# Mutating a nanobody against a Sneathiella 6-phosphogluconate dehydrogenase NADP-binding domain-containing protein

Target sequence: MASLSGTSVGFLGLGDVGRPVLRRLKARGATVHATSRSPALRYKMARDAVNLYKTPAEVNNEIQNGIIFLMLSKQSLIDAFLTGEDGLLSNIATGALVVDLGQTSIDATRKYAEMVEAKGAHWMDAPALGSEQDAMEGRLTIRAGGRKEDFDRARPLLDEIARDIKYMGEIGAGQSAVPTL

Starting nanobody, numbered sequentially rather than by an antibody scheme: EVQLVESGGGLVQPGGSLRLSCAASGRTEDIFIMGWYRQAPGKGRELVAGIDAFDDKTGYADSVKGRFTISRDNAKNTLYLQMNSLRPEDTAVYYCAFGYGFSITSNEEEYQYWGQGTLVTVSS

Predicted starting complex, target first:
Amino acid sequence: MASLSGTSVGFLGLGDVGRPVLRRLKARGATVHATSRSPALRYKMARDAVNLYKTPAEVNNEIQNGIIFLMLSKQSLIDAFLTGEDGLLSNIATGALVVDLGQTSIDATRKYAEMVEAKGAHWMDAPALGSEQDAMEGRLTIRAGGRKEDFDRARPLLDEIARDIKYMGEIGAGQSAVPTL
Amino acid sequence: EVQLVESGGGLVQPGGSLRLSCAASGRTEDIFIMGWYRQAPGKGRELVAGIDAFDDKTGYADSVKGRFTISRDNAKNTLYLQMNSLRPEDTAVYYCAFGYGFSITSNEEEYQYWGQGTLVTVSS
């Protein structure tokens, strides 16, 4: 039985960096609900048995108070996915946890955490470092910031994609612990 | 960064036609909604036509339905607005707008990139 069997997660950001991470979670037994903007990519990802949706709000419907991973390449994309019409904040459930695997500025991280907290959800900065090969083999390095209970909640999922995981402290501490890009 | 440049505006008589083009450059793979807005003198901007990248679904303002057609050429990274049966009230500066939003909408905040505009004048 795969270690993540019976676990459902959301995943926003299916670029070259996000796809290996998603596939790793799927391979370990997770049910993944994701968004895709490209018709061609949607077709390819459906062959991998990934549940694909047009909007983040639709992903929220599937995962409810579960965990949502972000792997988006820039702040303006995060802004759109979070605050846009049919974005995460439109219907995010109380108790949901957003885990940002990307490298996001500390100021933006604090802003996003406040926004989801206003909806009763939580944010964890968890920048993931490594190559595409490291992602496929579950050997990423993750430095996490946020509430300790949120880190503990996410840990079983993080264990499947990373080899070196450290909890660094309060929100933003993960982003502080990685090289600035 | 995405840069948008409109072209094709000009002076046309009522009943005439024009085709506007919006050439996009830069990283457009994350763009999901695209639209044409117009702003007549002394008026706010209004969405005239929109198209999405998901399934090429289109939407039109009631004032232009049946007369205007939005389309795109993904290979050329270009958005078009074919305007037929033009009327004096279509006189405006036309802007193309690209955004990361998920549905065609008149909410300007959903569009992150804007062109500089091209003037269309419909007058005898």

Every structure and binding outcome here is a prediction from modeled complexes, not a measurement.

## Round 1: F to I at position 54, G to P at position 101

Applied to the starting binder, our first template, this pair is predicted to be detrimental to binding. F54 in CDR2 lies against target R42 and K54 and makes a backbone hydrogen bond to R42, while G101 in CDR3 only grazes target R37. The variant has no reliable pose. Isoleucine may cover less surface, or proline may strain the loop.

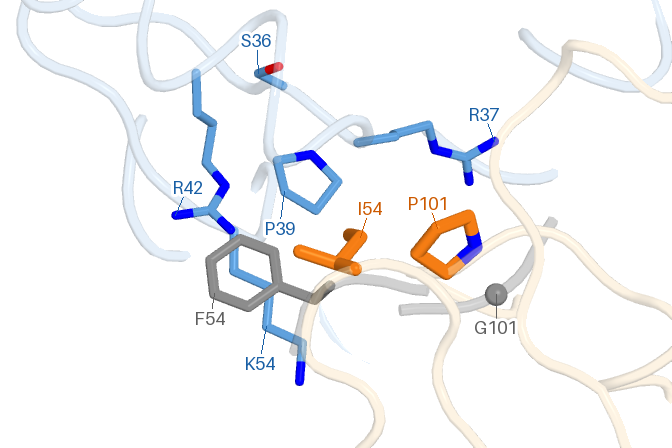
F to I at position 54 and G to P at position 101, overlaid on the template's pose near target R37, R42 and K54, with old side chains gray, new ones orange and target residues blue. Each close-up shows one of several predicted models, with close polar atoms joined by dashes; some don't hold up in repeat predictions, and the text doesn't count them.

## Round 2: A to L at position 53, Y to R at position 113

Our model estimates that these mutations diminish binding. In the template, CDR2's A53 brushes target R37 and P39, and CDR3's Y113 brushes target K74. The variant's placement is uncertain, and such light contacts explain little, though arginine could repel the lysine.

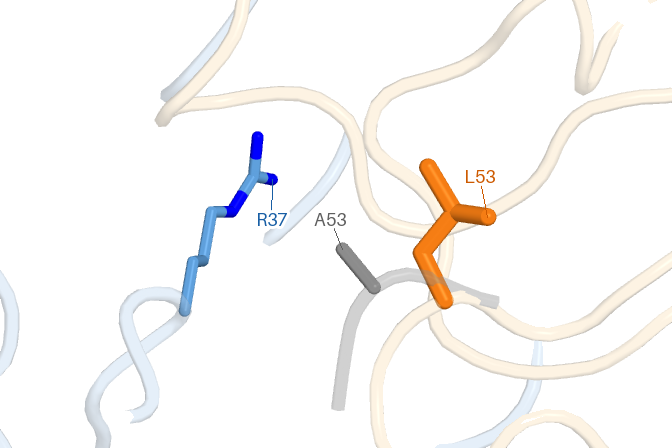
A to L at position 53, with target R37.

## Round 3: D to N at position 52, Y to K at position 100

This variant is a predicted affinity-reducing change. D52 in CDR2 forms a salt bridge with target K54. Y100 in CDR3 hydrogen-bonds to target K74 and, through backbone, R37, and rests on S76, L77 and A80. No dependable pose emerges. Removing a negative charge and adding a positive one both seem ill-suited to these basic neighbors.

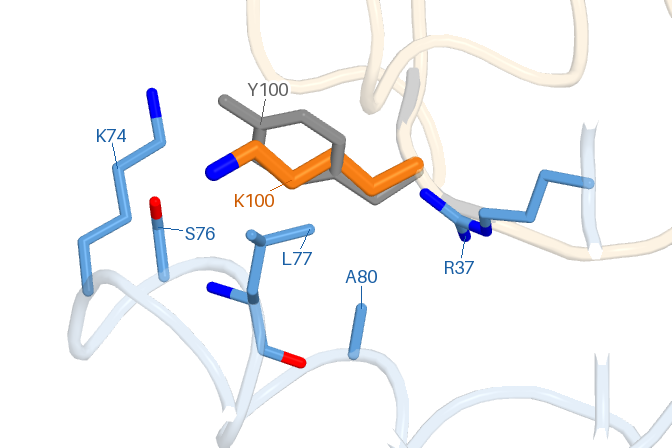
Y to K at position 100, overlaid on the template's pose near target R37, K74 and L77.

## Round 4: I to F at position 104

Applied to this binder, I to F at position 104 is predicted to be neutral. Neither side chain at this CDR3 position touches the target consistently, which probably explains why. Binder Y100 gains packing against target K74, and binder S103 against target E85, but the template stays unchanged.

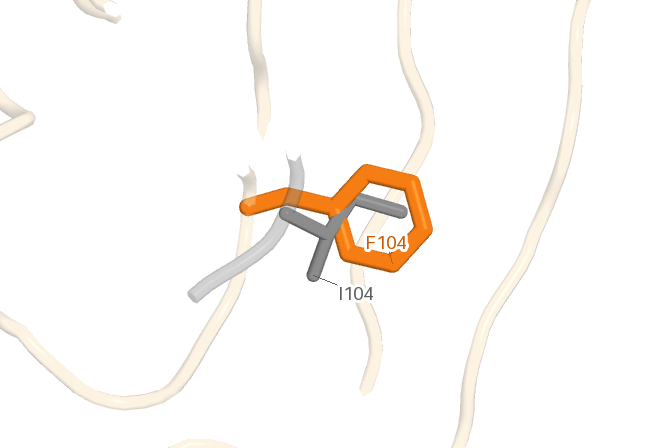
I to F at position 104, with no target residue close enough to draw.

## Round 5: D to W at position 30

Our model estimates that D to W at position 30 weakens binding. D30 in CDR1 touches target L77 and makes a backbone hydrogen bond to R37. With tryptophan, the model cannot settle on a pose, perhaps because the large ring crowds this spot.

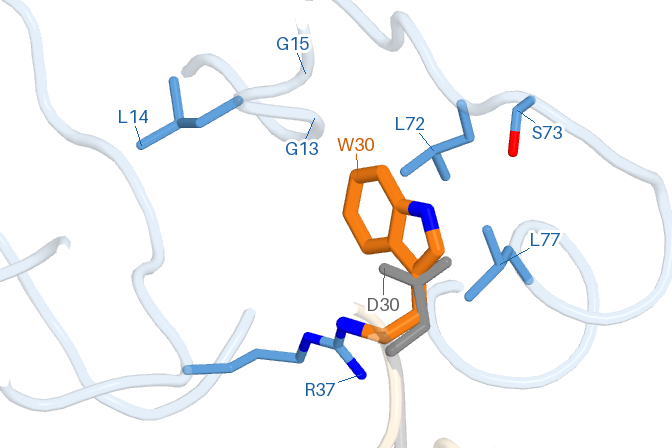
D to W at position 30, near target R37, S73 and L77.

## Round 6: F to W at position 54, G to Q at position 101

This variant is a predicted affinity-enhancing change. W54 keeps phenylalanine's contacts with target R42 and K54 and also reaches Y53, as suits a broader ring. Where glycine only grazed target R37, Q101 meets A80 and hydrogen-bonds to T83.

Binder T105 and E110 lose their hydrogen bonds to target E85, but E110 also escapes that residue's like charge. Neither mutation is tested alone, so the credit can't be divided. Both enter the template.

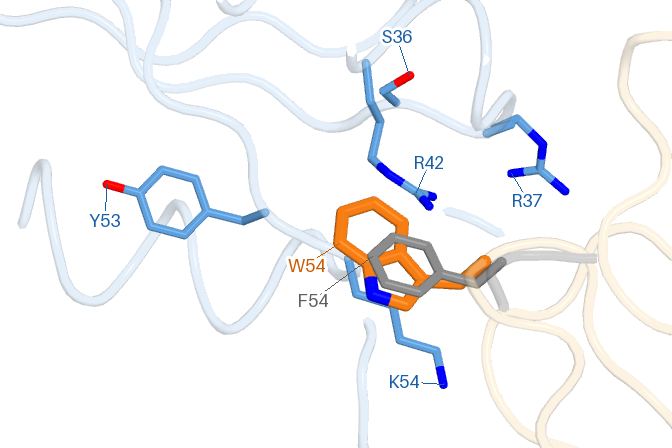
F to W at position 54, with target R42, Y53 and K54.

## Round 7: Y to R at position 100, F to M at position 102

Applied to the new template, this pair is predicted to be highly detrimental. Y100 lies along target K74, S76 and L77, while F102 in CDR3 nestles among target K54, T55, P56, F81 and D86. The variant has no trustworthy pose. Two rings disappear together, and arginine may also repel target R37 and K74.

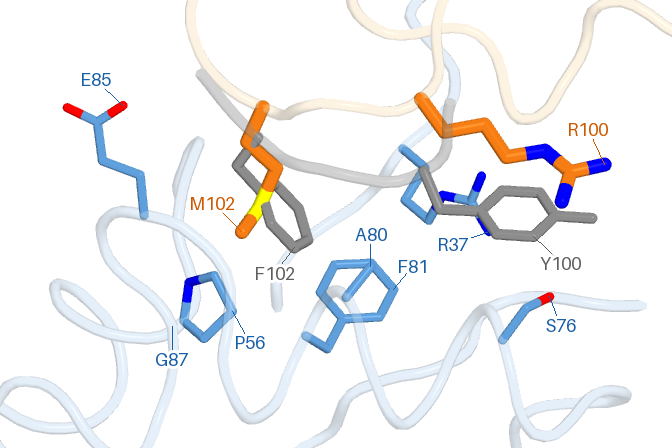
Y to R at position 100 and F to M at position 102, near target R37, P56 and F81.

## Round 8: F to S at position 102

Our model estimates that F to S at position 102 sharply diminishes binding. This mutation alone leaves the complex without a convincing pose. Small, polar serine presumably cannot replace the ring's hydrophobic contact with target P56 and F81.

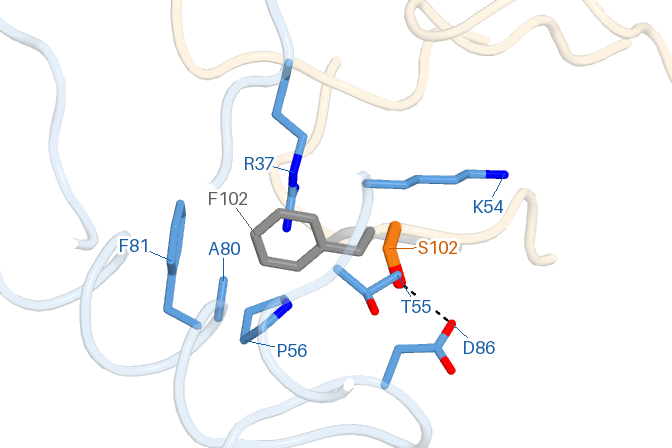
F to S at position 102, with target T55, P56 and F81.

## Round 9: D to Y at position 52

The D to Y variant at position 52 is predicted to be strongly affinity-reducing, and its placement is unreliable. Tyrosine is bulkier and cannot form aspartate's salt bridge with target K54. The missing charge, shared with round 3's asparagine, is a likely cause.

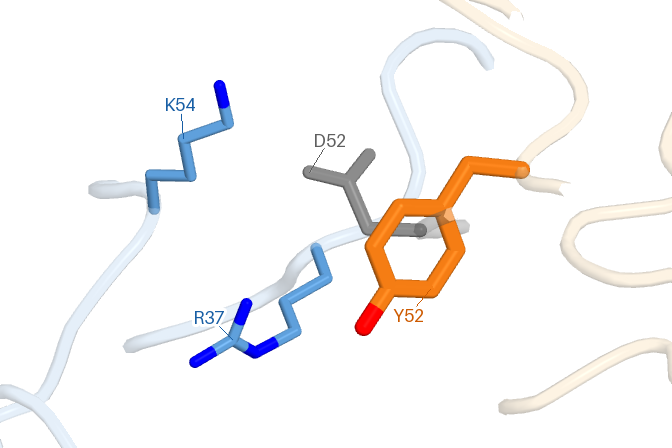
D to Y at position 52, with target R37 and K54.

## Round 10: D to N at position 52, S to D at position 103

Applied together, these mutations are predicted to be very damaging to binding. Asparagine again removes the charge facing target K54. S103 in CDR3 hydrogen-bonds to target D86, so aspartate there would put an acid beside an acid. Either could account for the lack of a stable predicted pose.

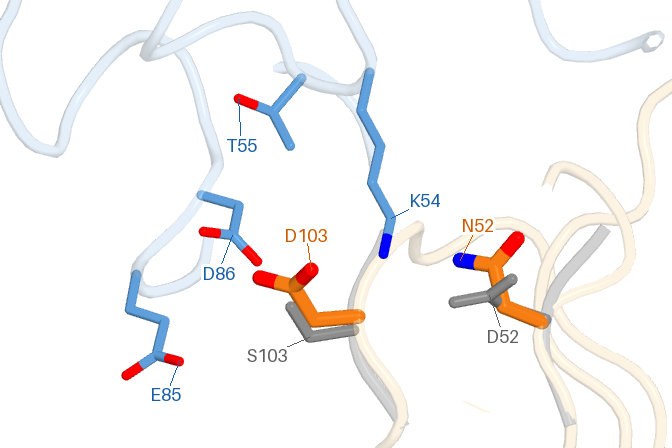
D to N at position 52 and S to D at position 103, overlaid on the template's pose near target K54, E85 and D86.

## Round 11: D to Q at position 30, Y to L at position 100

Our model estimates that this pair greatly diminishes binding. Both original residues touch target L77 and make backbone hydrogen bonds to R37, and the variant cannot be placed with confidence. Leucine lacks tyrosine's ring and hydroxyl, and glutamine drops a charge near target R37, so either may be responsible.

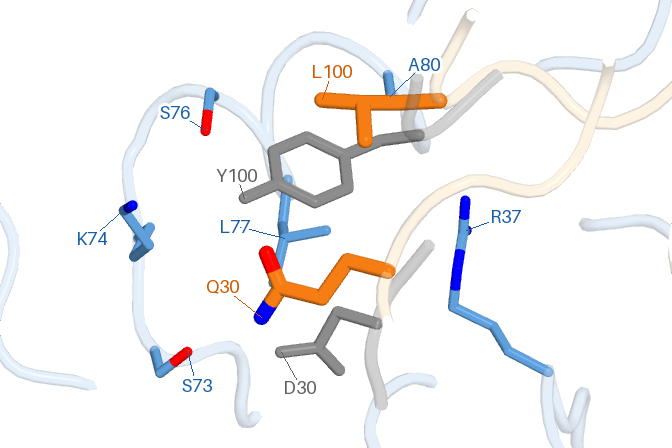
D to Q at position 30 and Y to L at position 100, near target R37, K74 and L77.

## Round 12: F to L at position 102, Y to P at position 113

This variant is a large affinity-reducing change in the model, with no clear pose. Leucine is hydrophobic but may not fill the ring's space against target P56 and F81. Y113 has only a glancing contact with target K74, but proline could distort the base of CDR3.

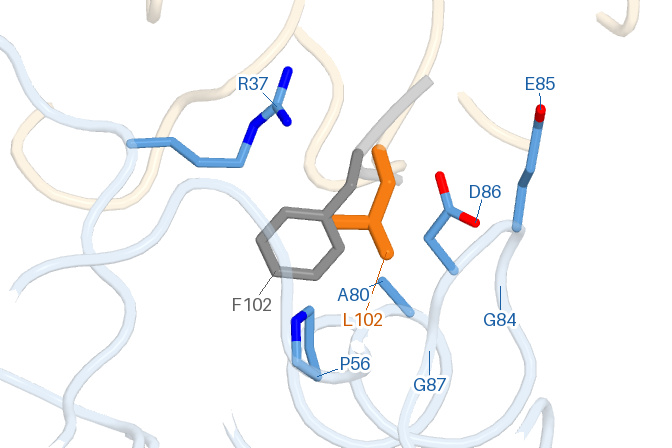
F to L at position 102, near target R37, P56 and D86.

## Round 13: D to S at position 30, F to H at position 32

Applied to this binder, these CDR1 mutations are predicted to be detrimental. S30 still touches target L77 but loses the backbone hydrogen bond to R37. F32 contacts target R37 and K54, whereas H32 retains only R37. Binder F102 gains a backbone hydrogen bond to target K54, while binder Y100 loses its own to R37. A looser hold on that arginine may be the cost.

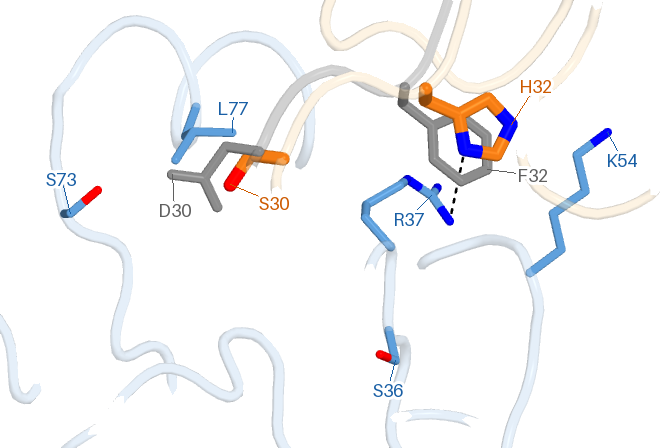
D to S at position 30 and F to H at position 32, with target R37, K54 and L77.

## Round 14: F to G at position 102

Our model estimates that F to G at position 102 severely weakens binding, leaving no credible pose. Glycine offers no side chain to target T55, P56 and F81 and may also loosen CDR3. As with serine, the missing ring is the simplest explanation.

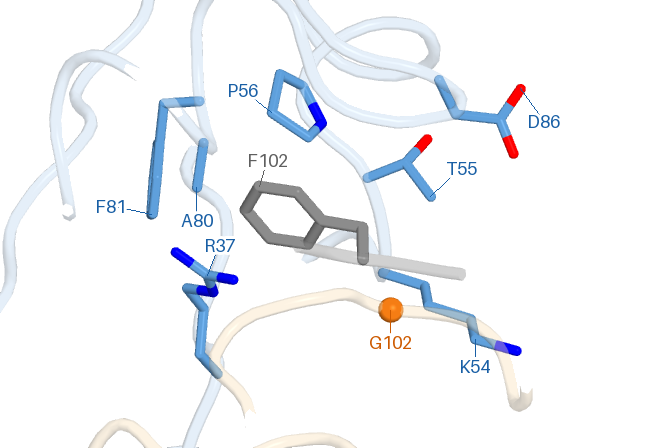
F to G at position 102, with target T55, P56 and F81.

## Round 15: S to Y at position 103

The S to Y variant at position 103 is a predicted affinity-enhancing change. Like serine, tyrosine hydrogen-bonds to target D86, but it also lies against K54, E85 and D86. Adding surface while keeping a hydroxyl probably helps.

Binder F102 gains a backbone hydrogen bond to target K54, the hydrogen bond to target K74 passes from binder Y100 to Y113, and binder Q101 leaves target A80. Y103 joins the template.

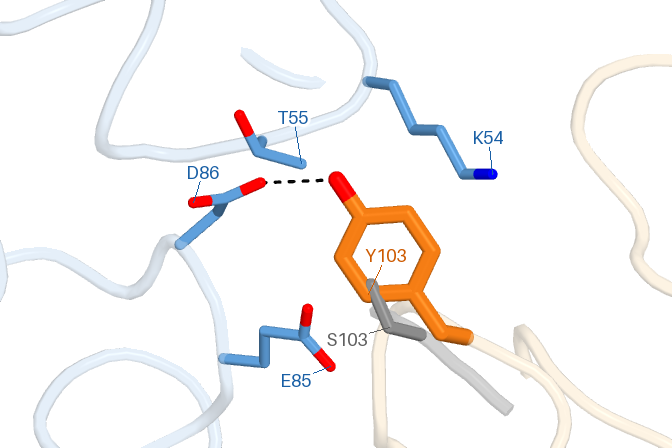
S to Y at position 103, with target K54, E85 and D86.

## Round 16: F to G at position 32

Applied to this template, F to G at position 32 is predicted to be highly beneficial. F32 presses against target R37 and K54, while glycine merely skims R37. Meanwhile, binder Q101 gains a backbone hydrogen bond to target R37, and binder F102 gains packing against target K54. Removing the ring may let CDR3 settle closer, room that round 13's histidine would not have provided. The mutation is kept.

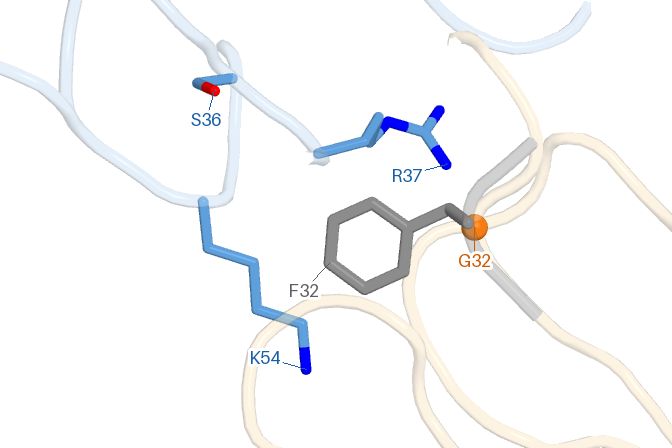
F to G at position 32, with target S36, R37 and K54.

## The resulting design

Best design overall: EVQLVESGGGLVQPGGSLRLSCAASGRTEDIGIMGWYRQAPGKGRELVAGIDAWDDKTGYADSVKGRFTISRDNAKNTLYLQMNSLRPEDTAVYYCAFGYQFYITSNEEEYQYWGQGTLVTVSS

It carries G32, W54, Q101 and Y103, has a confidently modeled interface, and is predicted to bind far better than the starting nanobody.

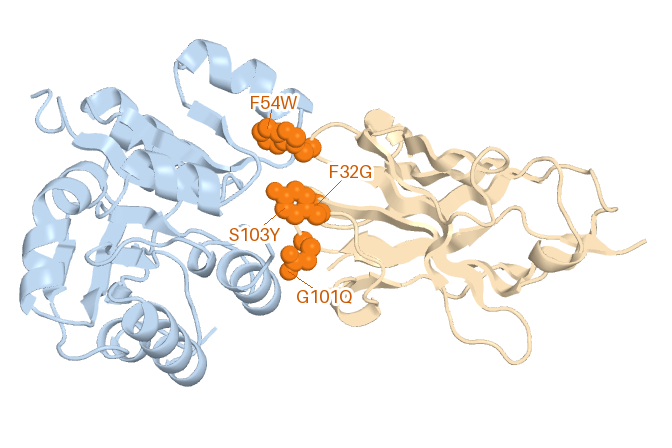
The final complex, with the target pale blue, the binder pale orange and the mutated side chains as orange spheres.

## What this target wants from a binder

The predictions favor aromatic side chains in CDR3: F102 against target P56 and F81, Y100 along target K74, S76 and L77, and Y103 beside target E85 and D86. The evidence is clearest at 102, where serine and glycine each hurt alone. Position 100 is only tested in pairs.

In CDR2, they favor acidic D52 for the salt bridge to target K54, and a broad ring at 54 against target R42 and Y53, although W54 arrives together with Q101. Target R37 takes backbone hydrogen bonds from binder D30, Y100 and Q101, and glycine is preferred at binder position 32 nearby. In the final model, target K74 also forms a salt bridge with framework E1 and a hydrogen bond with binder Y113.

The predictions argue against shrinking F102, removing the charge at 52 or putting tryptophan at 30. More tentatively, since these come from paired mutations, they discourage positive charges near target R37 and K74, an acid beside target D86, and prolines in CDR3.